# Editing a nanobody against the Staufen DRBM domain

The target is the DRBM domain of the double-stranded RNA-binding protein Staufen homolog from Aplysia californica.

Target sequence: SEISLVHEIALRRNMVVQFEVIRETGPPHMKNFLTRCTVADMVTEGEGNSKKTSKKKAAELMLEELRK

Starting nanobody, numbered sequentially along the chain: EVQLVESGGGLVQPGGSLRLSCAASGFTVSNDFMSWVRQAPGKGLEWIGVITPSGNAYYNPSLKSLVTISRDNSKNTLYLQMNSLRAEDTATYYCARWDVDGYGSSRYDNYIWGQGTTVTVSS

Predicted starting complex, target first:
């Protein structure tokens, strides 16, 4: 998964990874979550309709950052 | 129910070697990140390393030359091989399942911990 890959890249590079759900909004049937991913000094934020999908999106964006 | 049981601890002489075992039940060790962590008496937790589902192991750089993490999927068991042991390696050694999909903020917040096994290095 994208989440697993972020962790493995960070392990290889000796960097600390943190995921945090920083926002939960919307009515019960249309919840939206924002998850922040931090790796060293890089930060990405992903949105999704569940905590899992928002975390996955933050990880996808972080993989793009890690490839630069 | 997820359970992790460490074994193989005990008294060993300086310069010696020891292999610790972590028997897992309630999940398959090869599907998860599996970590070893130790705590010396009166000290904080020290991360030793991790083996990932792909089979790669990554280590604390200060311990890398002394330890090897492996697993035996047929026995659902994780291992920690330690060599050239010194008195400062005296600690309680824990295995842990790392749920990388968990929602905790820090590394250890998403761990499911074993009970630990104690290693004493003394002449």
């Amino acid at each position: 998964s994208e989440i697993s890959l972020v962790h493995e890249i960070a392990l290889r590079r000796n960097m600390v990874v943190q995921f945090e759900v920083i926002r939960e909004t919307g009515p019960p049937h249309m919840k939206n979550f924002l998850t922040r991913c931090t790796v060293a000094d890089m930060v990405t934020e992903g949105e999704g309709n569940s905590k899992k999908t928002s975390k996955k999106k933050a990880a996808e964006l972080m993989l793009e950052e890690l490839r630069k | 129910e997820v359970q992790l049981v460490e074994s193989g601890g005990g008294l060993v002489q300086p310069g010696g070697s020891l292999r610790l075992s972590c028997a897992a039940s309630g999940f398959t060790v090869s599907n998860d990140f599996m970590s070893w962590v130790r705590q010396a008496p009166g000290k904080g937790l020290e991360w030793i390393g991790v083996i990932t589902p792909s089979g790669n192991a990554y280590y604390n750089p200060s311990l890398k030359s002394l330890v090897t993490i492996s697993r035996d999927n047929s026995k659902n068991t994780l291992y920690l091989q330690m060599n050239s042991l010194r008195a400062e390696d005296t600690a309680t050694y824990y295995c842990a399942r790392w749920d990388v999909d968990g929602y905790g903020s820090s590394r250890y917040d998403n761990y499911i911990w074993g009970q630990g096994t104690t290693v004493t290095v003394s002449s």

Every structure and binding verdict here is a prediction from a computed model of the interface, not a measurement.

## Tyr58Trp

What verdict would you give the binder edit Tyr58Trp for binding the target?

Unfavourable; predicted binding goes down. In CDR2, Tyr58 lies against target Glu8, Leu11 and Arg12 and hydrogen bonds to Glu8. Tryptophan keeps Leu11 and Arg12 but loses Glu8, suggesting that a larger ring cannot replace the tyrosine hydroxyl. The starting design remains the parent sequence, on which the next step builds.

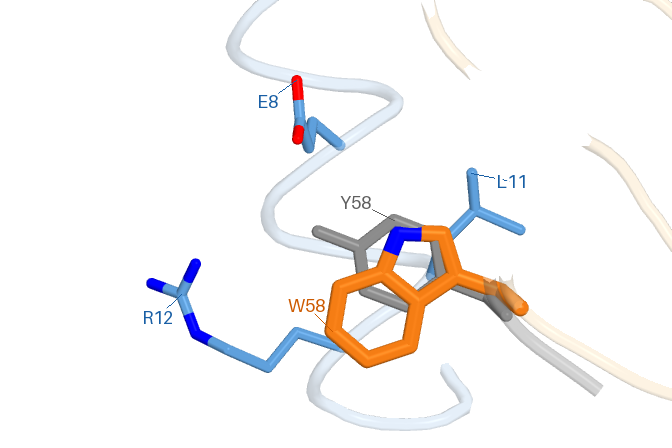
Tyr58Trp, with the old side chain in gray, the new one in orange, and target Glu8, Leu11 and Arg12 in blue. These views use one predicted model apiece and draw its polar contacts as dashes; the text counts only contacts that most of the models share.

## Gly104Leu

Is the interaction with the target likely to be reinforced by Gly104Leu?

No, it is predicted to stay much as it is. This CDR3 glycine only grazes target Phe19, and leucine finds no lasting contact, so its added hydrophobic surface appears to go unused. Gly104 stays.

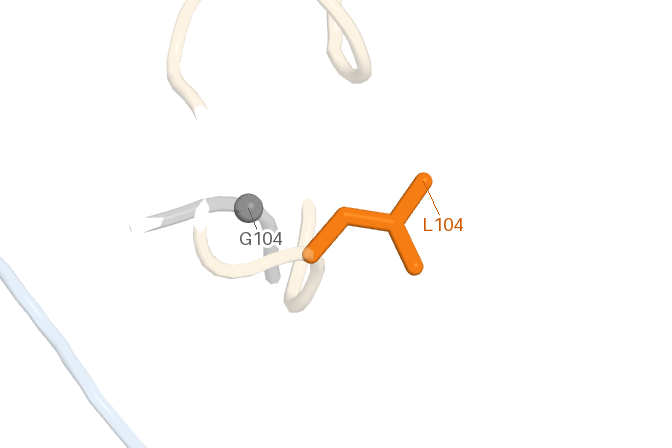
Gly104Leu, with no target residue near enough to be drawn.

## Ser105Asp

Does binding rise after Ser105Asp?

No, modelled binding stays flat. Serine and aspartate at this CDR3 position both skim the target strand at Gln18, Phe19 and Glu20. The new charge gains no partner, and the parent sequence keeps serine.

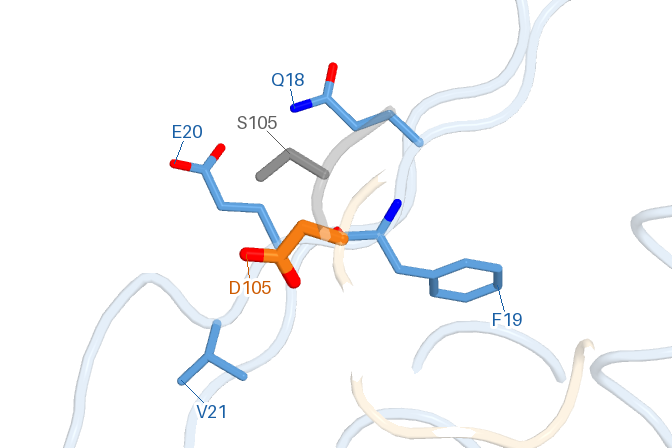
Ser105Asp beside target Gln18, Phe19, Glu20 and Val21.

## Val100Glu

If Val100Glu were made, would binding to the target suffer?

No, it is expected to hold steady. In CDR3, Val100 rests on target Ile3 and His7, and its backbone hydrogen bonds to target Lys55. Glutamate gives up only His7 and adds hydrogen bonds to target Ser1 and Ser4.

Binder Phe33, Trp98 and Tyr103 also pick up target Glu8, Ile3 and Phe19 respectively, while binder Trp47 loses target Leu11. The gains may be offset by lost packing and the cost of drawing a charge out of water. The edit is not kept.

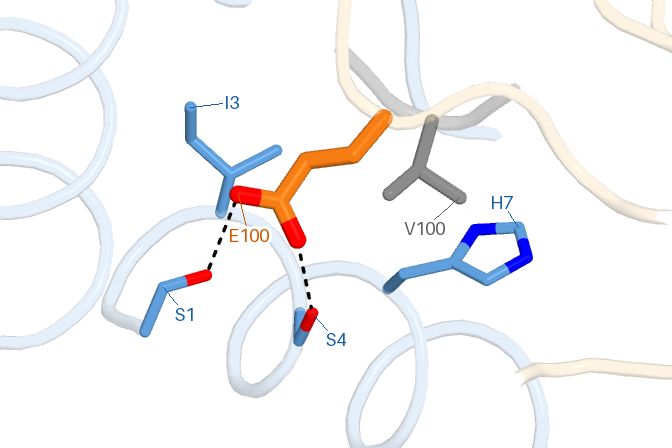
Val100Glu with target Ser1, Ile3, Ser4 and His7.

## Thr52Ser

Can you say whether Thr52Ser raises binding?

It doesn't; predicted binding is flat. Removing a methyl group at this CDR2 position trades packing against target Glu8 for a hydrogen bond to it, while binder Phe33 loses target His7. The exchange seems roughly even, and Thr52 stays.

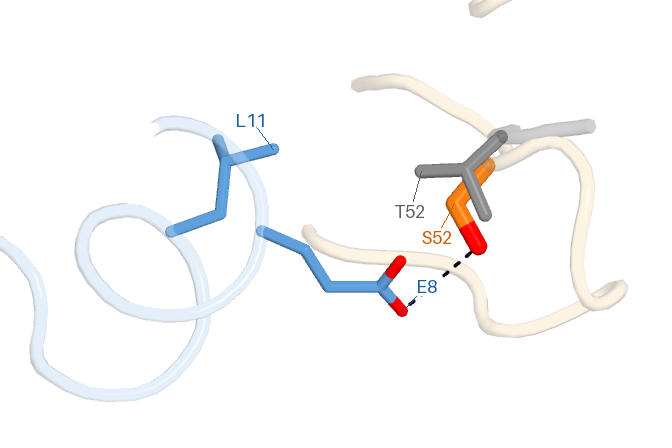
Thr52Ser near target Glu8 and Leu11.

## Asp101Lys

Would Asp101Lys help or hurt the interaction with the target?

Hurt, according to the prediction. Asp101 in CDR3 brushes target Ile3 and Lys55. Lysine brushes only Lys55, and neighbouring binder Val100 loses target Ile3. Putting a positive charge near a target lysine plausibly replaces attraction with repulsion, and the edit is dropped.

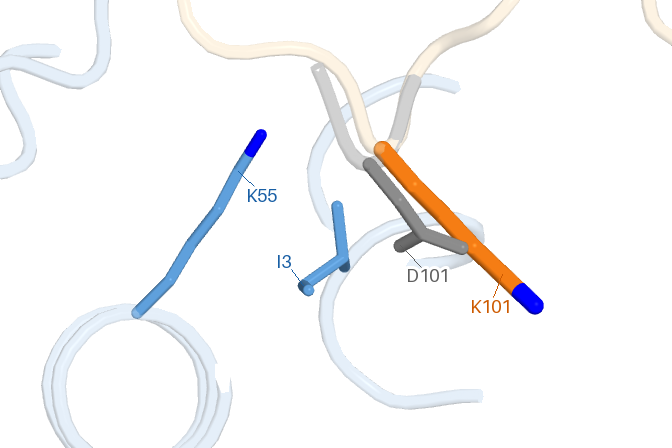
Asp101Lys with target Ile3 and Lys55.

## Phe33His

What is your verdict on Phe33His for binding the target?

Unfavourable; computed binding goes down. Phe33 in CDR1 covers Ser4, His7 and Leu11 on the target helix, whereas the smaller, more polar histidine scarcely reaches Ser4. The loss spreads: binder Thr52 and Ser54 lose their packing and hydrogen bond with target Glu8, and binder Val100 leaves target Ile3. The phenyl ring seems to help seat its neighbours, and it stays.

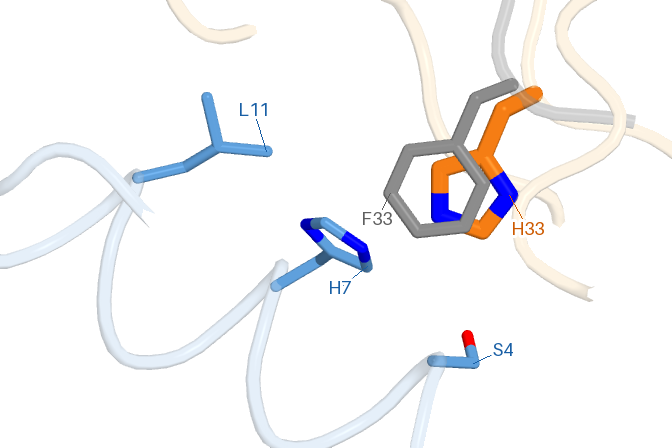
Phe33His facing target Ser4, His7 and Leu11.

## Tyr103Trp

Is Tyr103Trp likely to reinforce the interaction?

Yes, it is predicted to be reinforced. Tyr103 in CDR3 leans only on target Lys51. Tryptophan spans target Phe19, Glu20, Val21 and Thr35 in the strands and Lys51 and Lys55 in a helix, and the backbone of binder Asp101 gains a hydrogen bond to Lys55. The broad indole probably suits the nonpolar surface here, including the lysines' carbon chains. Trp103 enters the parent sequence.

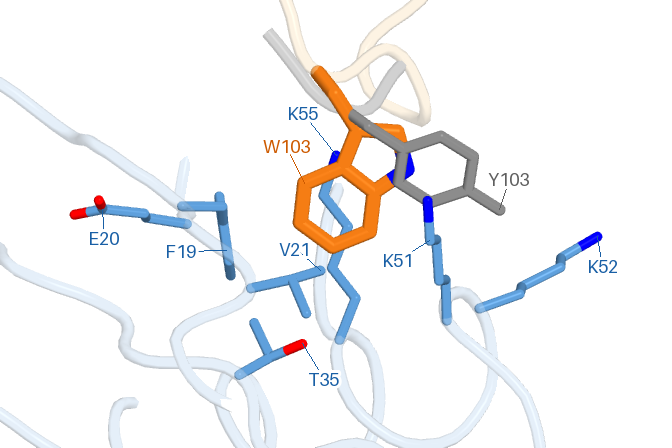
Tyr103Trp among target Phe19, Glu20, Val21, Thr35, Lys51, Lys52 and Lys55.

## Ser54Tyr

Does binding rise after Ser54Tyr?

Yes, modelled binding rises. Ser54 in CDR2 hydrogen bonds to target Glu8, while tyrosine instead lies across target Ser4, Leu5 and Glu8. Wider coverage of the helix apparently outweighs the lost bond, perhaps because other CDR2 residues still supply polar partners for Glu8. Tyr54 is carried forward.

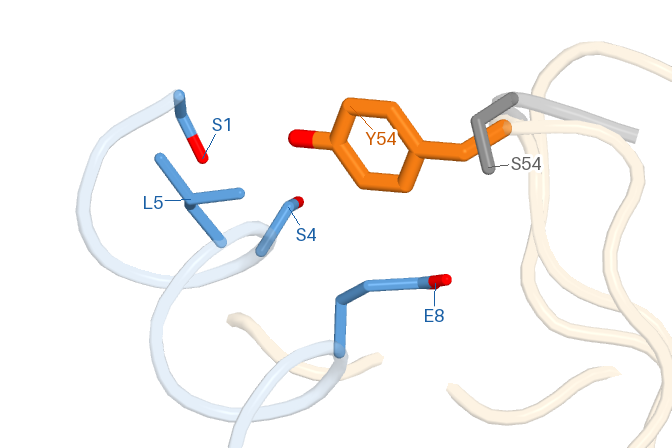
Ser54Tyr with target Ser1, Ser4, Leu5 and Glu8.

## Asp32Asn + Val100Leu

If Asp32Asn + Val100Leu were made, would binding suffer?

No, predicted binding would actually improve. Position 32 in CDR1 has no stable target contact before or after. In CDR3, valine now packs only against target His7, and the longer leucine adds Ile3 and Ser4. Its backbone bond to target Lys55 persists, though that of binder Asp101 disappears.

The contacts point toward leucine, but this step cannot separate its effect from the removal of a charge at position 32. Both edits join the parent sequence.

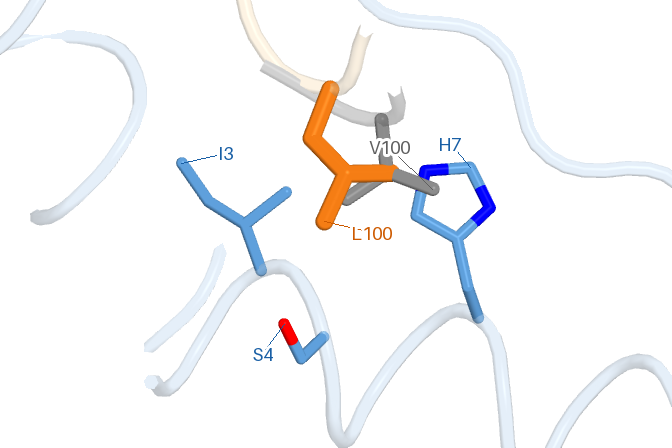
Val100Leu beside target Ile3, Ser4 and His7.

## Ser105Gln

Would you say Ser105Gln raises binding?

It doesn't; it lowers predicted binding. Serine only grazes target Gln18, while glutamine lies against it and hydrogen bonds both to it and to the backbone of target Phe19. However, binder Trp98 loses target Leu11, and binder Leu100 loses target Ile3. The polar gains may come at the expense of more valuable hydrophobic packing. Ser105 stays.

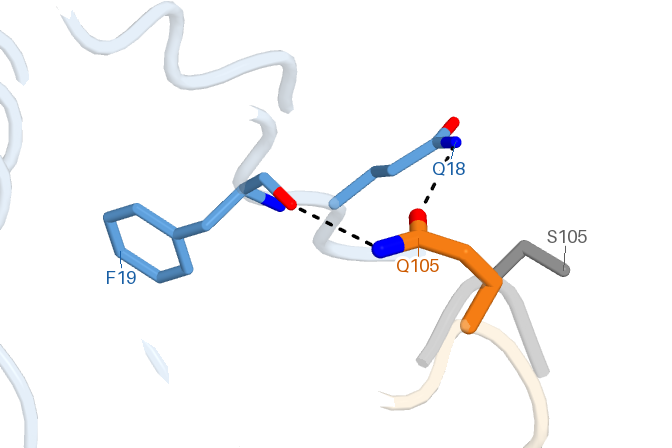
Ser105Gln with target Gln18 and Phe19.

## Trp103Phe

Would Trp103Phe help or hurt the interaction?

Neither, really, in the model. Phenylalanine reaches the same target residues as tryptophan, and binder Asp101 gains contact with target Lys52. A smaller ring seems sufficient, so tyrosine's earlier shortfall may reflect its hydroxyl more than its size. The parent sequence keeps Trp103.

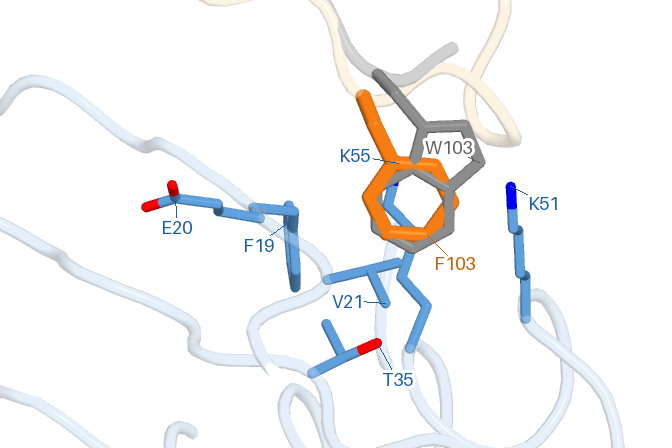
Trp103Phe among target Phe19, Glu20, Val21, Thr35, Lys51 and Lys55.

## Phe33Met

What verdict would you give Phe33Met?

Strongly unfavourable; predicted binding drops a long way. Packing against target Ser4, His7 and Leu11 dwindles to faint contact with the latter two. Binder Tyr54 also loses target Ser4, and binder Leu100 loses target His7. A flexible hydrophobic chain appears unable to stand in for the flat ring, so Phe33 remains.

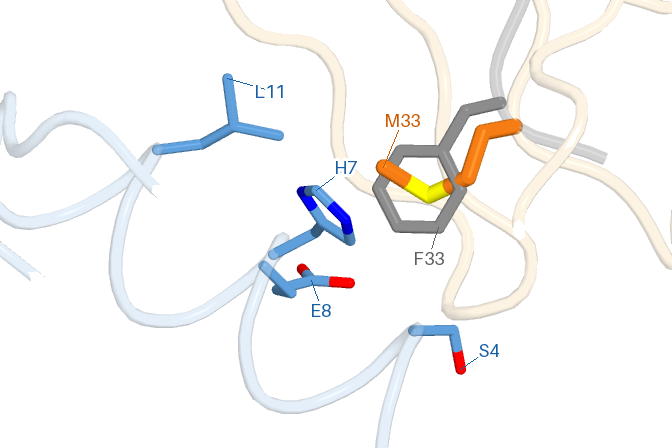
Phe33Met facing target Ser4, His7, Glu8 and Leu11.

## Tyr54Arg

Is the interaction likely to be reinforced by Tyr54Arg?

No, it is predicted to be undermined. Arginine still lies against target Glu8 but gives up Ser4 and Leu5, and no salt bridge appears despite the opposite charges. This supports the idea that position 54 contributes by covering the helix. Tyr54 is retained.

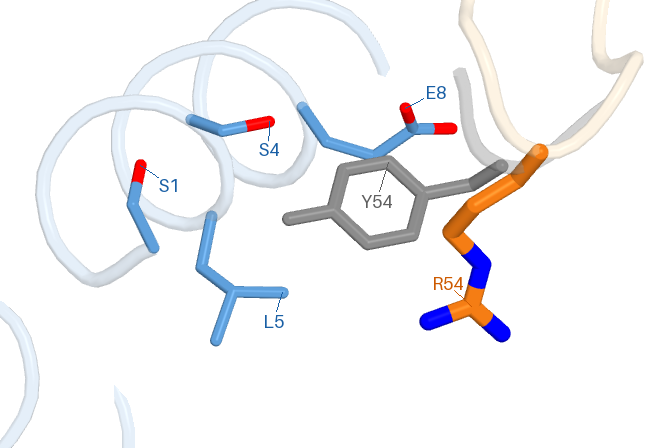
Tyr54Arg with target Ser1, Ser4, Leu5 and Glu8.

## Phe33Trp

Does binding rise after Phe33Trp?

No, computed binding falls steeply. Tryptophan keeps target Ser4, His7 and Leu11 and adds Glu8, and binder Tyr58 gains a hydrogen bond to target Arg12. Yet binder Thr52 loses the hydrogen bond and packing it now has with Glu8, and binder Tyr54 loses Ser4. The bulkier ring may crowd CDR2, though the contacts alone hardly explain so large a fall. Phe33 stays.

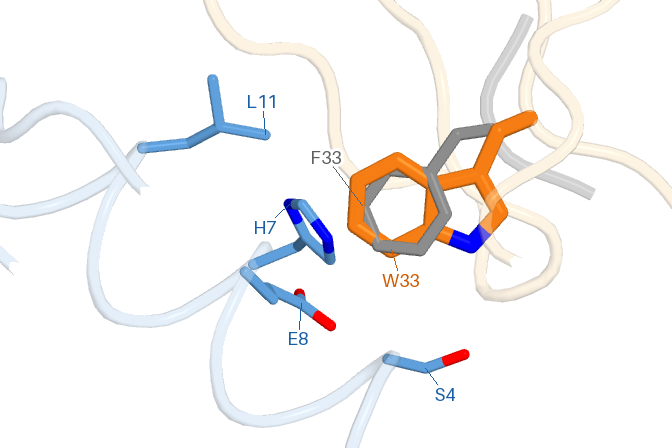
Phe33Trp beside target Ser4, His7, Glu8 and Leu11.

## Gly102Asp

If Gly102Asp were made, would binding suffer?

Yes, it is expected to suffer. This CDR3 position hydrogen bonds to target Lys55 through its backbone either way, so the contacts do not explain the result. Glycine may allow a loop shape that a side chain strains. The edit is discarded.

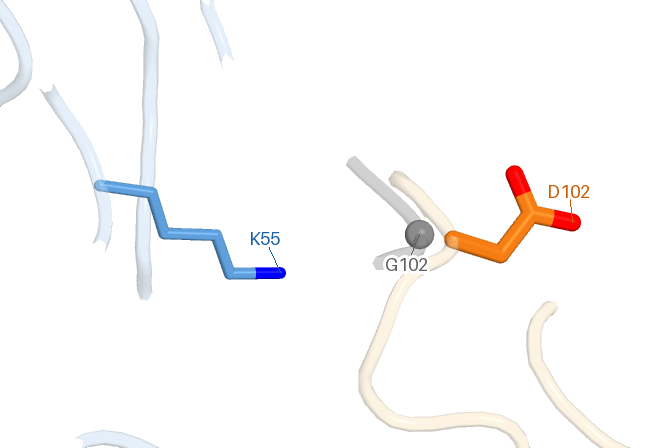
Gly102Asp near target Lys55.

## Gly102Glu

Can you say whether Gly102Glu raises binding?

It doesn't; it lowers predicted binding sharply. The backbone bond to target Lys55 survives, but binder Trp98 and Leu100 lose target Leu11 and Ile3 respectively. Both acidic replacements fare poorly despite the nearby lysine, consistent with a loop that depends on glycine's small size or flexibility. Gly102 stays.

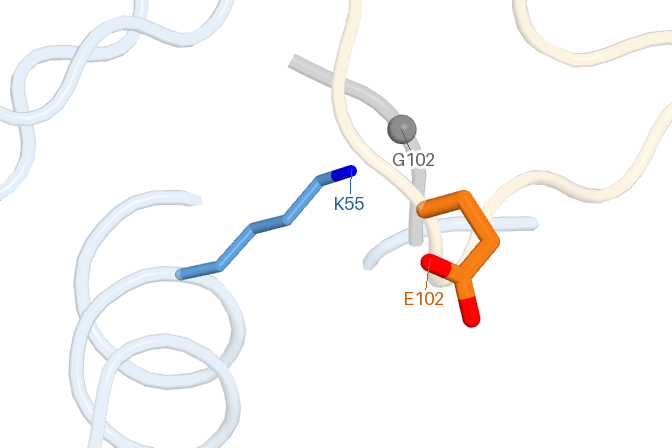
Gly102Glu near target Lys55.

## Asp32Asn + Ser54Tyr + Val100Leu + Tyr103Trp

Which design comes out best overall?

The one carrying these four edits, which is predicted to bind far better than the start and has a confidently modelled interface.

Final sequence: EVQLVESGGGLVQPGGSLRLSCAASGFTVSNNFMSWVRQAPGKGLEWIGVITPYGNAYYNPSLKSLVTISRDNSKNTLYLQMNSLRAEDTATYYCARWDLDGWGSSRYDNYIWGQGTTVTVSS

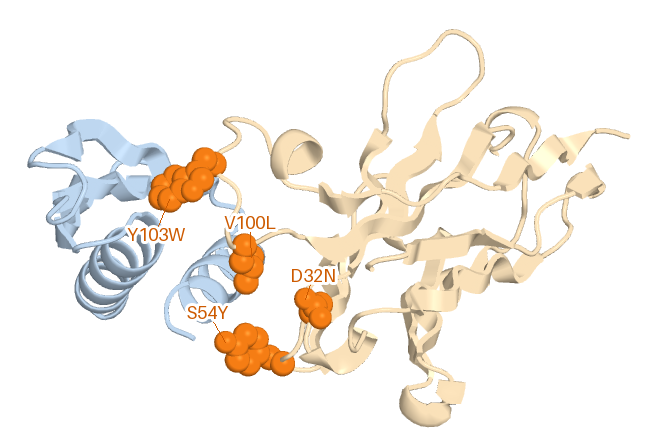
The whole final complex, with the target in pale blue, the binder in pale orange, and side chains that differ from the start as orange spheres.

What does this target want from a binder?

Along the target helix from Ile3 to Arg12, the predictions favor closely fitted aromatic and aliphatic side chains: binder Phe33, Tyr54, Tyr58 and Trp98, with Val50 and Leu100, the last tested only alongside Asn32. Binder Thr52, Asn56 and Tyr58 supply hydrogen bonds to target Glu8. Where the target's strands meet its Lys51 and Lys55, they favor tryptophan or phenylalanine at binder position 103, next to glycine at 102.

In the binder, the predictions argue against histidine, methionine or tryptophan at 33, arginine at 54, tryptophan at 58, lysine at 101, acidic residues at 102 and glutamine at 105. Extra hydrogen bonds or a seemingly complementary charge bring no assured gain in these models, especially when packing against the helix is lost.